Nanobody variants against an Lrp/AsnC family regulator

The starting design is a 123-residue nanobody that lies against the strands and a neighbouring loop of its target, an Lrp/AsnC family transcriptional regulator from Euryarchaeota. Every structure and outcome here is inferred by computation rather than observed in an experiment.

Target sequence: MIAFILCVVQPGTEEDVIEKISNMKNVIEVHELYGEYDMIVKVNVKELGELDILTSSIRRVPGVQMSSTMIKK

Starting nanobody: DVQLVESGGGLVQPGGSLRLSCAASGFTFSSYFMGWFRQAPGKEREFIGAIDSSGDDLFYAVSEWGRFTISRDNSKNTLYLQMNSLRPEDTAVYYCAAVRRGISTSSPEYDYWGQGTLVTVSS

Structure prediction before any mutation:
């Protein structure tokens, strides 16, 4: 199950946030964005429960202010 | 002029189904990513799902996972939303939107918007 987690990140924390998220289990890619979101995280999880755990972990990273998730089908 | 026109909204009972359509004109529909959003009374506009320009990749909000299906017909310049197992909390105005590059869950990222179609789920 592929999903994308869009994050709003506090200015000045982007590199630290990328490093922490990139080292998380099931994270495939992390990219900076321009626009309403600052970052997109591509993940591969087995089911919705794993996705919920991973999004919670991302939201706890210092500098992450918001997140929004979409599942690719 | 660019135009997106939603249709198919109405009153439906809980557990029912509706199919929404979004007719596009005034731009090259097949070059745009398309999204569905909704806004319930007193709530912020909420991402439902999106589809890439070819229709190969589909993206859904977690909350609607398994109940809603997005599709498009580029030969008819039309976007669709099939909604099943409707609940009272699905009552909202439903909007289609178009974006030239990149799918987003954030409404300000979208270039063009329809006027919306009202879906009411009530017994």
């Amino acid at each position: 199950m592929i999903a994308f987690i869009l994050c709003v990140v506090q200015p000045g924390t982007e590199e630290d946030v990328i490093e922490k998220i990139s080292n998380m289990k099931n994270v495939i890619e992390v990219h900076e964005l321009y626009g309403e979101y600052d970052m997109i995280v591509k993940v591969n999880v087995k089911e919705l429960g794993e996705l919920d755990i991973l999004t919670s972990s991302i939201r706890r990273v210092p500098g992450v202010q918001m997140s929004s998730t979409m599942i690719k089908k | 002029d660019v135009q997106l026109v939603e249709s198919g909204g109405g009153l439906v009972q809980p557990g029912g189904s509706l199919r929404l359509s979004c007719a596009a004109s005034g731009f090259t529909f097949s070059s745009y990513f398309m999204g569905w959003f909704r806004q319930a009374p007193g709530k912020e506009r909420e991402f439902i799902g999106a589809i890439d320009s070819s229709g190969d990749d589909l993206f859904y909000a977690v909350s609607e996972w398994g109940r809603f299906t997005i599709s498009r017909d580029n030969s008819k310049n039309t976007l669709y939303l099939q909604m099943n197992s409707l609940r009272p909390e699905d009552t909202a105005v439903y909007y289609c939107a178009a974006v030239r590059r990149g799918i987003s869950t954030s409404s300000p990222e979208y270039d063009y918007w329809g006027q919306g179609t009202l879906v009411t789920v009530s017994s």

Residues are numbered sequentially along each chain, without an antibody numbering scheme. The binder's CDR2 and adjoining framework run beside the target's C-terminal end, with backbone hydrogen bonds from binder Leu58 to target Lys73 and from binder Tyr60 to target Ile71. Binder Asp57 forms a salt bridge with target Lys72, while binder Val62 and Trp65 cover the area around target Ile71. The binder's Phe47, Phe59, Ile103 and Thr105 gather around target Met70, and CDR3 also reaches the target loop bearing Glu36 and Tyr37.

Each round makes one mutation in the incumbent, the best nanobody so far. Only a mutation that scores above the incumbent is carried forward.

Round 1 changes Leu58 to Glu in CDR2, where the leucine's backbone bonds to that of target Lys73. The variant scores far above the starting design and becomes the incumbent. Glu58 makes the same backbone bond, so the contacts alone do not explain the gain. Plausibly, an acidic side chain suits the neighbourhood of target Lys72 and Lys73 better than a hydrophobic one.

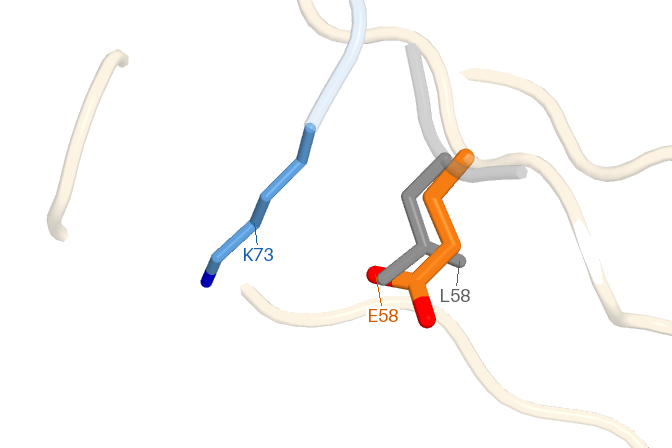
Leu58 to Glu beside target Lys73, with the old side chain in gray, the new one in orange and the target in blue. Throughout, dashed lines are the polar contacts of just the one model drawn; some don't hold up in repeat predictions, and the text doesn't count them.

Round 2 turns to the next residue with Phe59 to Tyr. The phenylalanine ring rests against target Phe4, Met70 and Lys72. The result is about level with the incumbent, so Phe59 stays. Tyrosine touches the same residues, which suggests that the shared ring does the work and the added hydroxyl matters little.

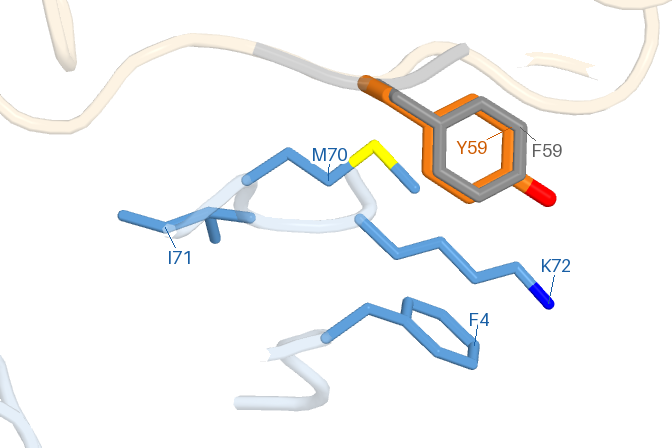
Phe59 to Tyr, with target Phe4, Met70, Ile71 and Lys72.

In round 3 the mutation is Thr105 to Ser, in CDR3. Threonine sits against target Leu6 and Met70 and hydrogen-bonds to target Tyr37 and Ser68. Serine scores far below it. The Ser68 bond and Met70 contact survive, but those with Leu6 and Tyr37 go. Threonine's methyl group probably both fills space and helps orient the hydroxyl.

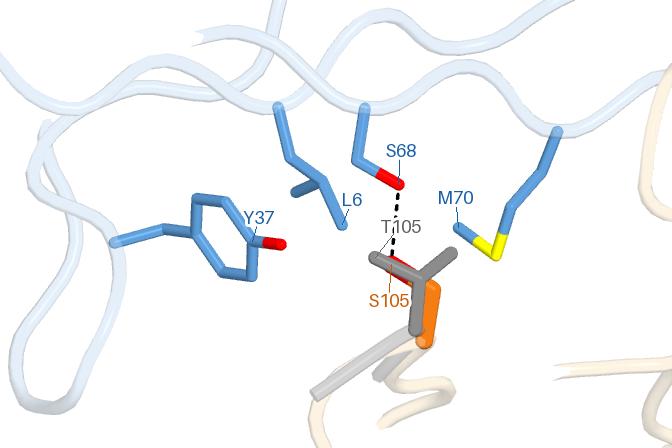
Thr105 to Ser among target Leu6, Tyr37, Ser68 and Met70.

Round 4 reverses a charge with Glu109 to Arg. The glutamate lies against target Glu36 and hydrogen-bonds to its backbone. This variant scores far below the incumbent, and its placement on the target is uncertain. A likely cause is that glutamate can accept a hydrogen bond from a backbone amide, which arginine's side chain cannot do, however well its charge seems to match Glu36.

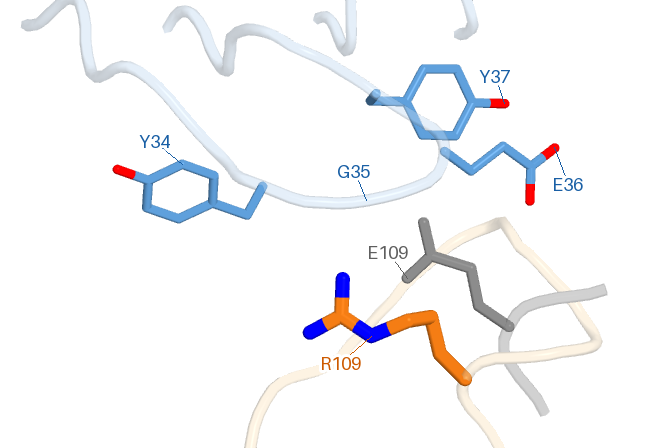
Glu109 to Arg by target Tyr34, Gly35, Glu36 and Tyr37.

Round 5 tries Ser104 to Ile, where the serine only grazes target Tyr37. The design scores far below the incumbent. No reliable bound arrangement emerges, so there are no new contacts to interpret. A bulkier, branched side chain may crowd CDR3 or change its shape, even from a position with little direct contact.

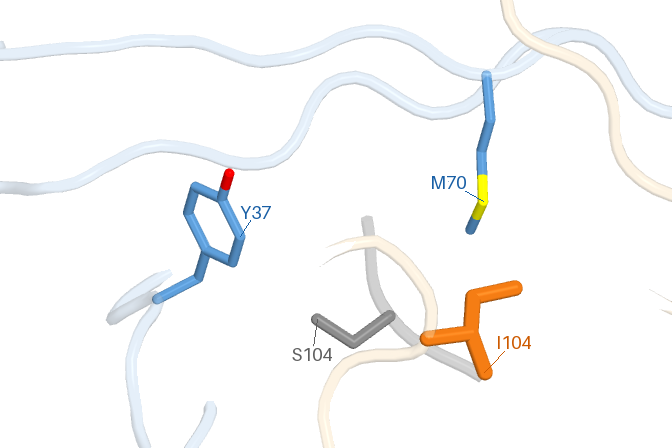
Ser104 to Ile, laid onto the incumbent's pose, near target Tyr37 and Met70.

Round 6 changes Ile103 to Met, replacing a side chain that leans on target Met70. Methionine scores far below isoleucine. It still reaches Met70, leaving the loss unexplained by contacts. One possibility is that the compact, branched isoleucine fits this spot more snugly than a long, flexible chain.

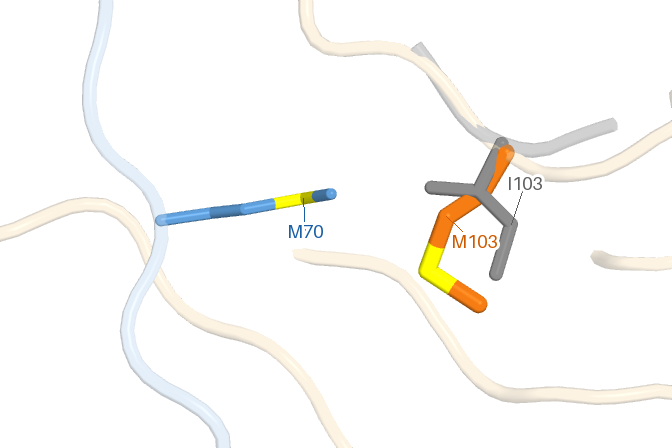
Ile103 to Met next to target Met70.

Phe59 to Trp, in round 7, enlarges the ring that meets target Phe4, Met70 and Lys72. The variant scores far below the incumbent and cannot be placed on the target with confidence. Given that tyrosine is tolerated, the space seems to suit a six-membered ring, with too little width for tryptophan's fused rings.

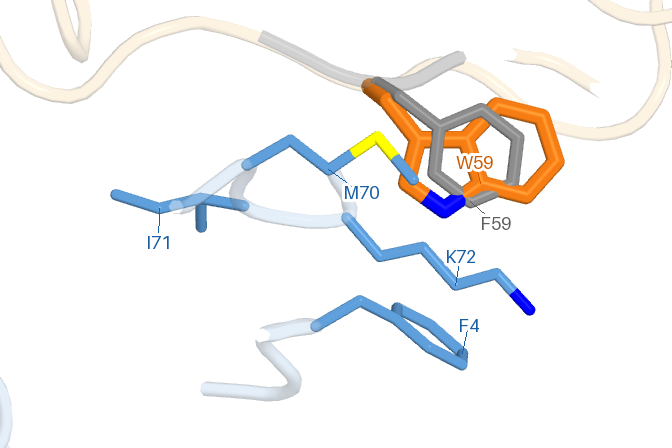
Phe59 to Trp, with target Phe4, Met70, Ile71 and Lys72.

Round 8 makes the mutation Thr105 to Trp, at the residue lodged among target Leu6, Tyr37, Ser68 and Met70. It scores far below the incumbent. The prediction settles on no dependable complex, probably because so large a ring cannot fit where threonine sits without pushing CDR3 away.

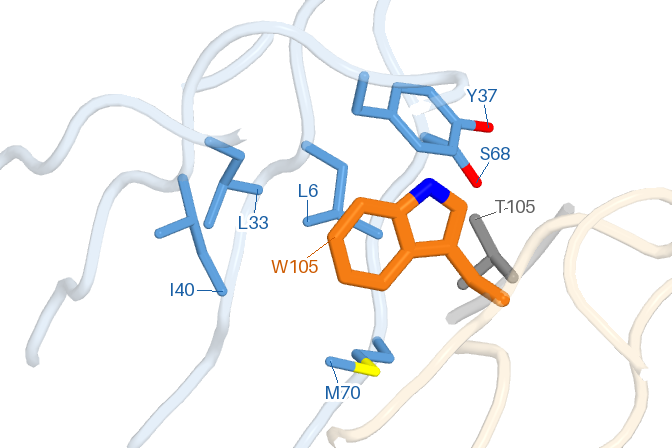
Thr105 to Trp, laid onto the incumbent's pose, among target Leu6, Leu33, Tyr37, Ile40, Ser68 and Met70.

In round 9, Glu109 to Asp shortens the side chain that touches target Glu36 and bonds to its backbone. Aspartate scores below glutamate. It keeps both interactions, but its negative charge now lies close to that of Glu36. Glutamate's extra length may let it reach the backbone with less repulsion.

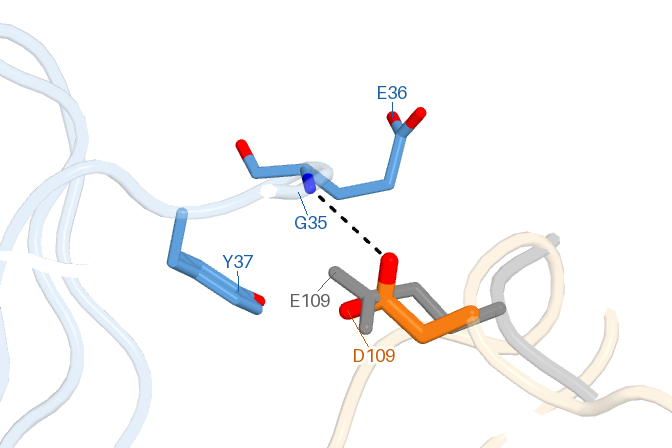
Glu109 to Asp by target Gly35, Glu36 and Tyr37.

Round 10 tests Phe59 to Met, exchanging the ring against target Phe4, Met70 and Lys72 for a flexible hydrophobic chain. The result is far below the incumbent, with no trustworthy binding geometry. Hydrophobic character alone appears insufficient here, and the ring's flat, rigid shape probably matters too.

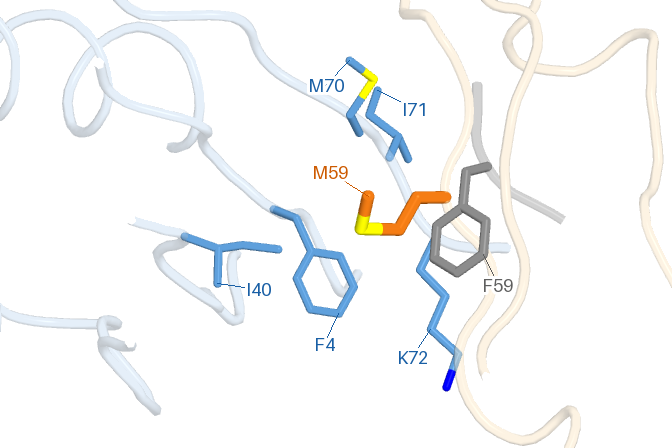
Phe59 to Met, with target Phe4, Ile40, Met70, Ile71 and Lys72.

Round 11 brings Ser106 to Tyr, at a residue resting on target Glu36 and Tyr37. This scores below the incumbent. Tyrosine touches the same target residues, but binder Pro108 loses its contact with Glu36. The larger side chain may nudge this stretch of CDR3 off the target loop while finding no new partner of its own.

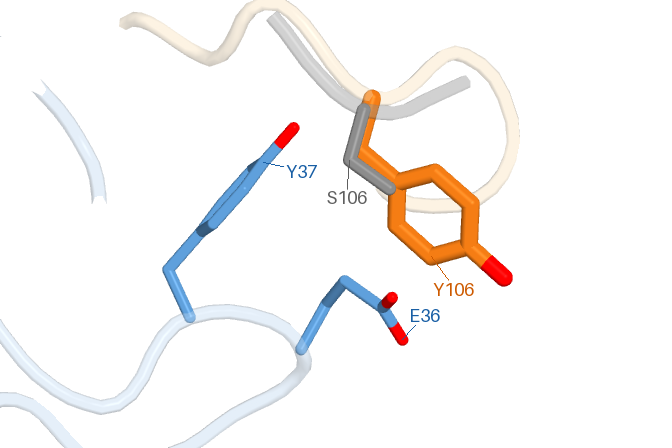
Ser106 to Tyr beside target Glu36 and Tyr37.

Round 12 changes Thr105 to Val, keeping the shape that meets target Leu6 and Met70 but replacing the hydroxyl within bonding reach of target Tyr37 and Ser68. Valine scores far below threonine. It touches Leu6, Tyr37 and Met70 without those hydrogen bonds. Binder Ser106 gains a bond to target Glu36, but binder Ile103 leaves Met70 and binder Glu109 loses its hold on Glu36. The hydroxyl thus seems to help position the surrounding loop.

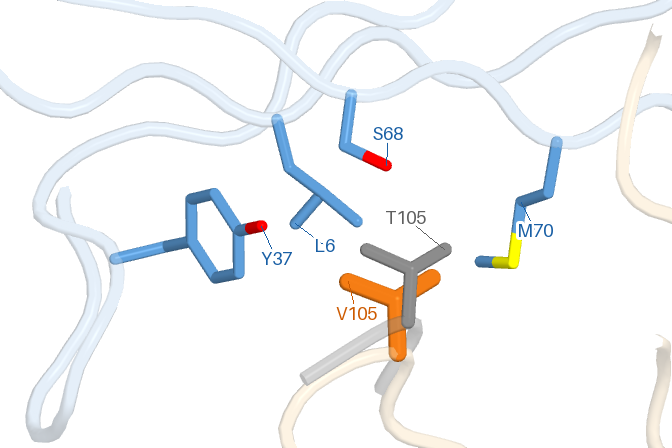
Thr105 to Val among target Leu6, Tyr37, Ser68 and Met70.

Round 13 introduces Gly102 to Arg, at a CDR3 position with no persistent target contact. The variant scores above the incumbent and replaces it, carrying Glu58 and Arg102 forward. Arginine lies against target Leu33 and hydrogen-bonds to the backbone of target Tyr34, while binder Glu58 now also rests against target Lys73. The long side chain probably helps by extending the interface along the target loop, offering both a nonpolar stem and a hydrogen-bonding tip.

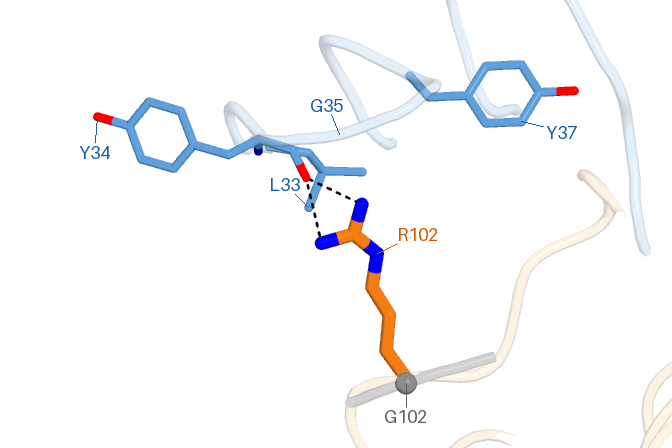
Gly102 to Arg by target Leu33, Tyr34, Gly35 and Tyr37.

In round 14, Ile103 to Phe puts a ring where isoleucine meets target Met70. The design scores far below the new incumbent, and its bound position is unresolved. Taken with the methionine result, this suggests that the site depends on isoleucine's particular shape as well as its hydrophobicity.

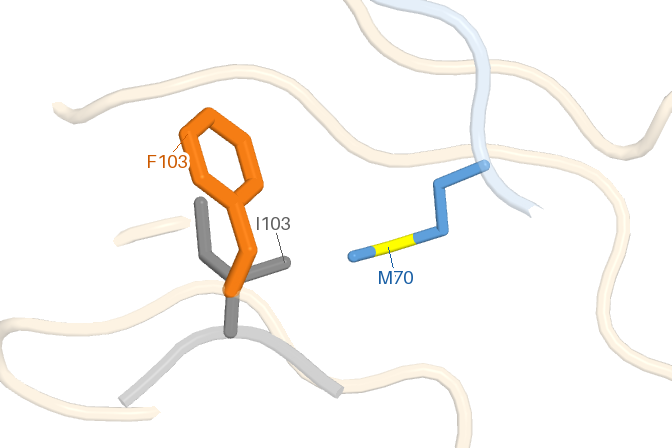
Ile103 to Phe next to target Met70.

Round 15 tries Thr105 to Leu, replacing the residue that touches target Leu6 and Met70 and bonds to target Tyr37 and Ser68. It scores far below the incumbent. Leucine contacts target Leu6, Ser68, Thr69 and Met70 but makes neither hydrogen bond. Elsewhere, binder Glu58, Trp65 and Arg102 lose their packing against target Lys73, Met1 and Leu33, respectively. Such scattered losses hint that the extra bulk shifts the whole nanobody.

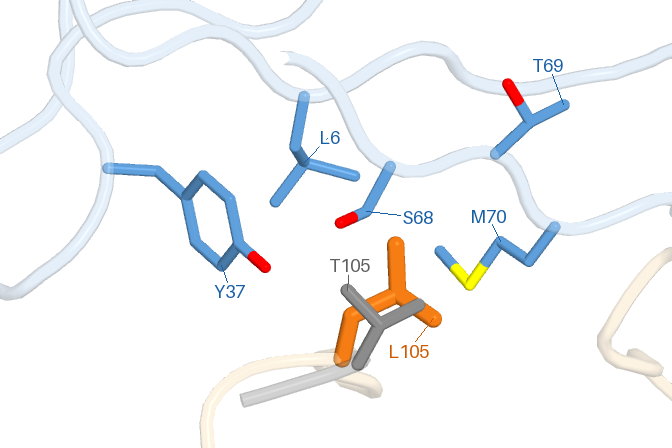
Thr105 to Leu among target Leu6, Tyr37, Ser68, Thr69 and Met70.

Thr105 to Asn, in round 16, offers a different polar group where threonine meets target Leu6, Tyr37, Ser68 and Met70. Asparagine scores far below threonine and retains only the bond to Ser68. Binder Glu58 also stops packing against target Lys73, and binder Glu109 loses its bond to the target's Glu36 backbone. Polarity apparently cannot substitute for threonine's close fit.

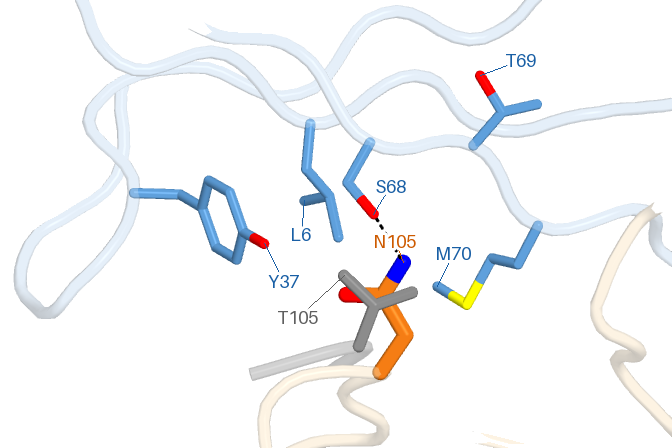
Thr105 to Asn among target Leu6, Tyr37, Ser68, Thr69 and Met70.

Round 17 changes Phe59 to Arg, at the ring seated on target Phe4, Met70 and Lys72. The variant scores far below the incumbent and yields no convincing complex. Besides removing the ring, arginine would bring a positive charge into a largely hydrophobic patch beside a lysine, which is likely to be costly.

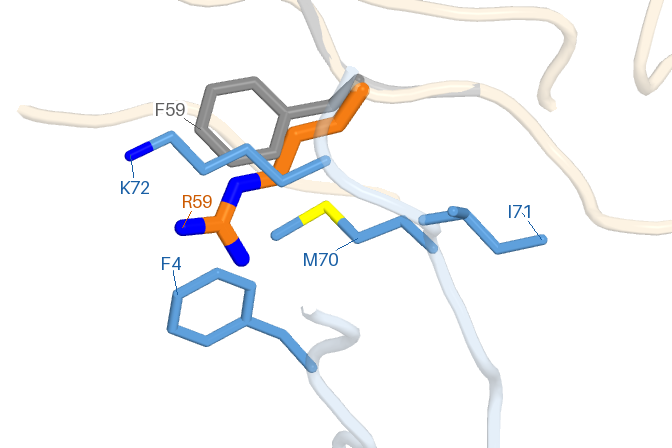
Phe59 to Arg, laid onto the incumbent's pose, with target Phe4, Met70, Ile71 and Lys72.

Round 18 tests Pro108 to Lys, where the proline touches target Glu36. Scoring above the incumbent, this variant takes its place, and Lys108 joins Glu58 and Arg102. Lysine also lies against Glu36, with no salt bridge evident, so the contacts leave the reason open. A positive charge near target Glu36 and binder Glu109 may help, as may freeing the backbone from proline's constraint.

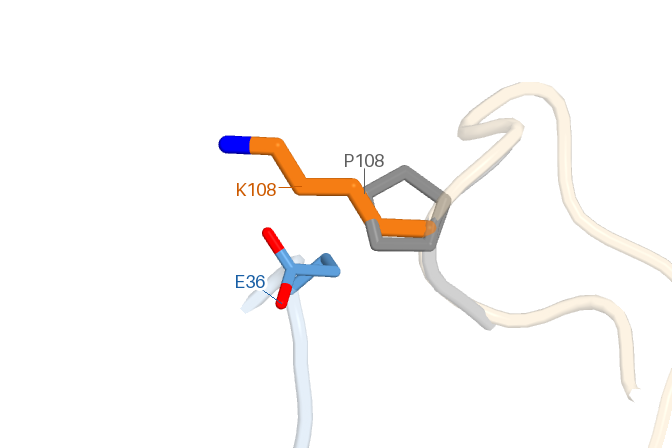
Pro108 to Lys beside target Glu36.

Round 19 repeats Thr105 to Val, now with Arg102 and Lys108 present. Threonine still contacts target Leu6 and Met70 and bonds to target Tyr37 and Ser68. The variant scores far below the incumbent. As before, valine touches Leu6, Tyr37 and Met70 without the hydrogen bonds, and binder Ser106 gains a bond to target Glu36. Binder Lys108 and Glu109 both lose contact with Glu36, supporting the idea that threonine's hydroxyl keeps CDR3 aligned.

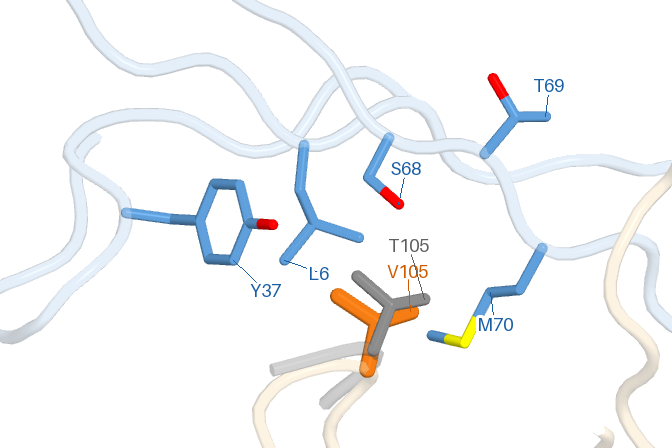
Thr105 to Val among target Leu6, Tyr37, Ser68, Thr69 and Met70.

The best design overall is that of round 18, which combines Leu58 to Glu, Gly102 to Arg and Pro108 to Lys. It scores far above the start, and its interface is predicted with confidence. In this complex binder Glu58 also forms a salt bridge with target Lys73, consistent with the charge pairing suggested in round 1.

Final nanobody: DVQLVESGGGLVQPGGSLRLSCAASGFTFSSYFMGWFRQAPGKEREFIGAIDSSGDDEFYAVSEWGRFTISRDNSKNTLYLQMNSLRPEDTAVYYCAAVRRRISTSSKEYDYWGQGTLVTVSS

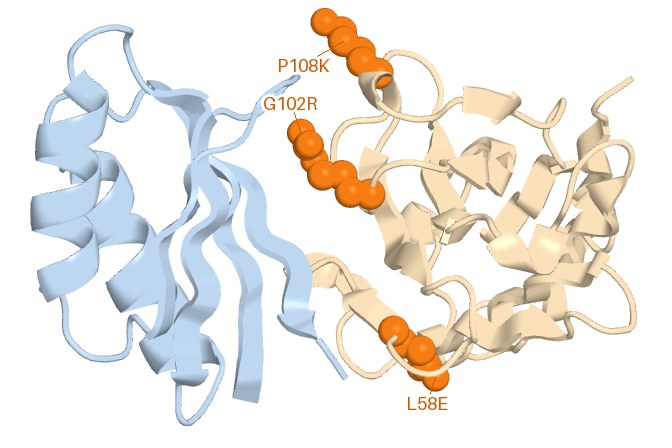
The whole final complex, with the target in pale blue, the binder in pale orange and the side chains that differ from the start as orange spheres.

The predictions favor a binder that fits closely around target Met70. That means a six-membered aromatic ring at binder position 59, either Phe or Tyr, along with isoleucine at 103 and threonine at 105, whose methyl and hydroxyl both appear necessary. The favored design also keeps the backbone pairing with target Ile71 and Lys73 and the contacts of binder Phe47, Asp57, Tyr60, Val62 and Trp65, although no round varies those residues.

Around that core, the predictions favor side chains that complement the target's charges and backbone. On the binder, these are glutamate at 58 beside target Lys73, arginine at 102 reaching target Leu33 and Tyr34, lysine at 108 near target Glu36, and glutamate at 109 bonding to the Glu36 backbone. For predicted binding, the things to avoid are a fused ring or nonaromatic chain at binder position 59, bulk at 104 or 106, a shorter acid or a charge reversal at 109, and even conservative-looking replacements of Ile103 or Thr105.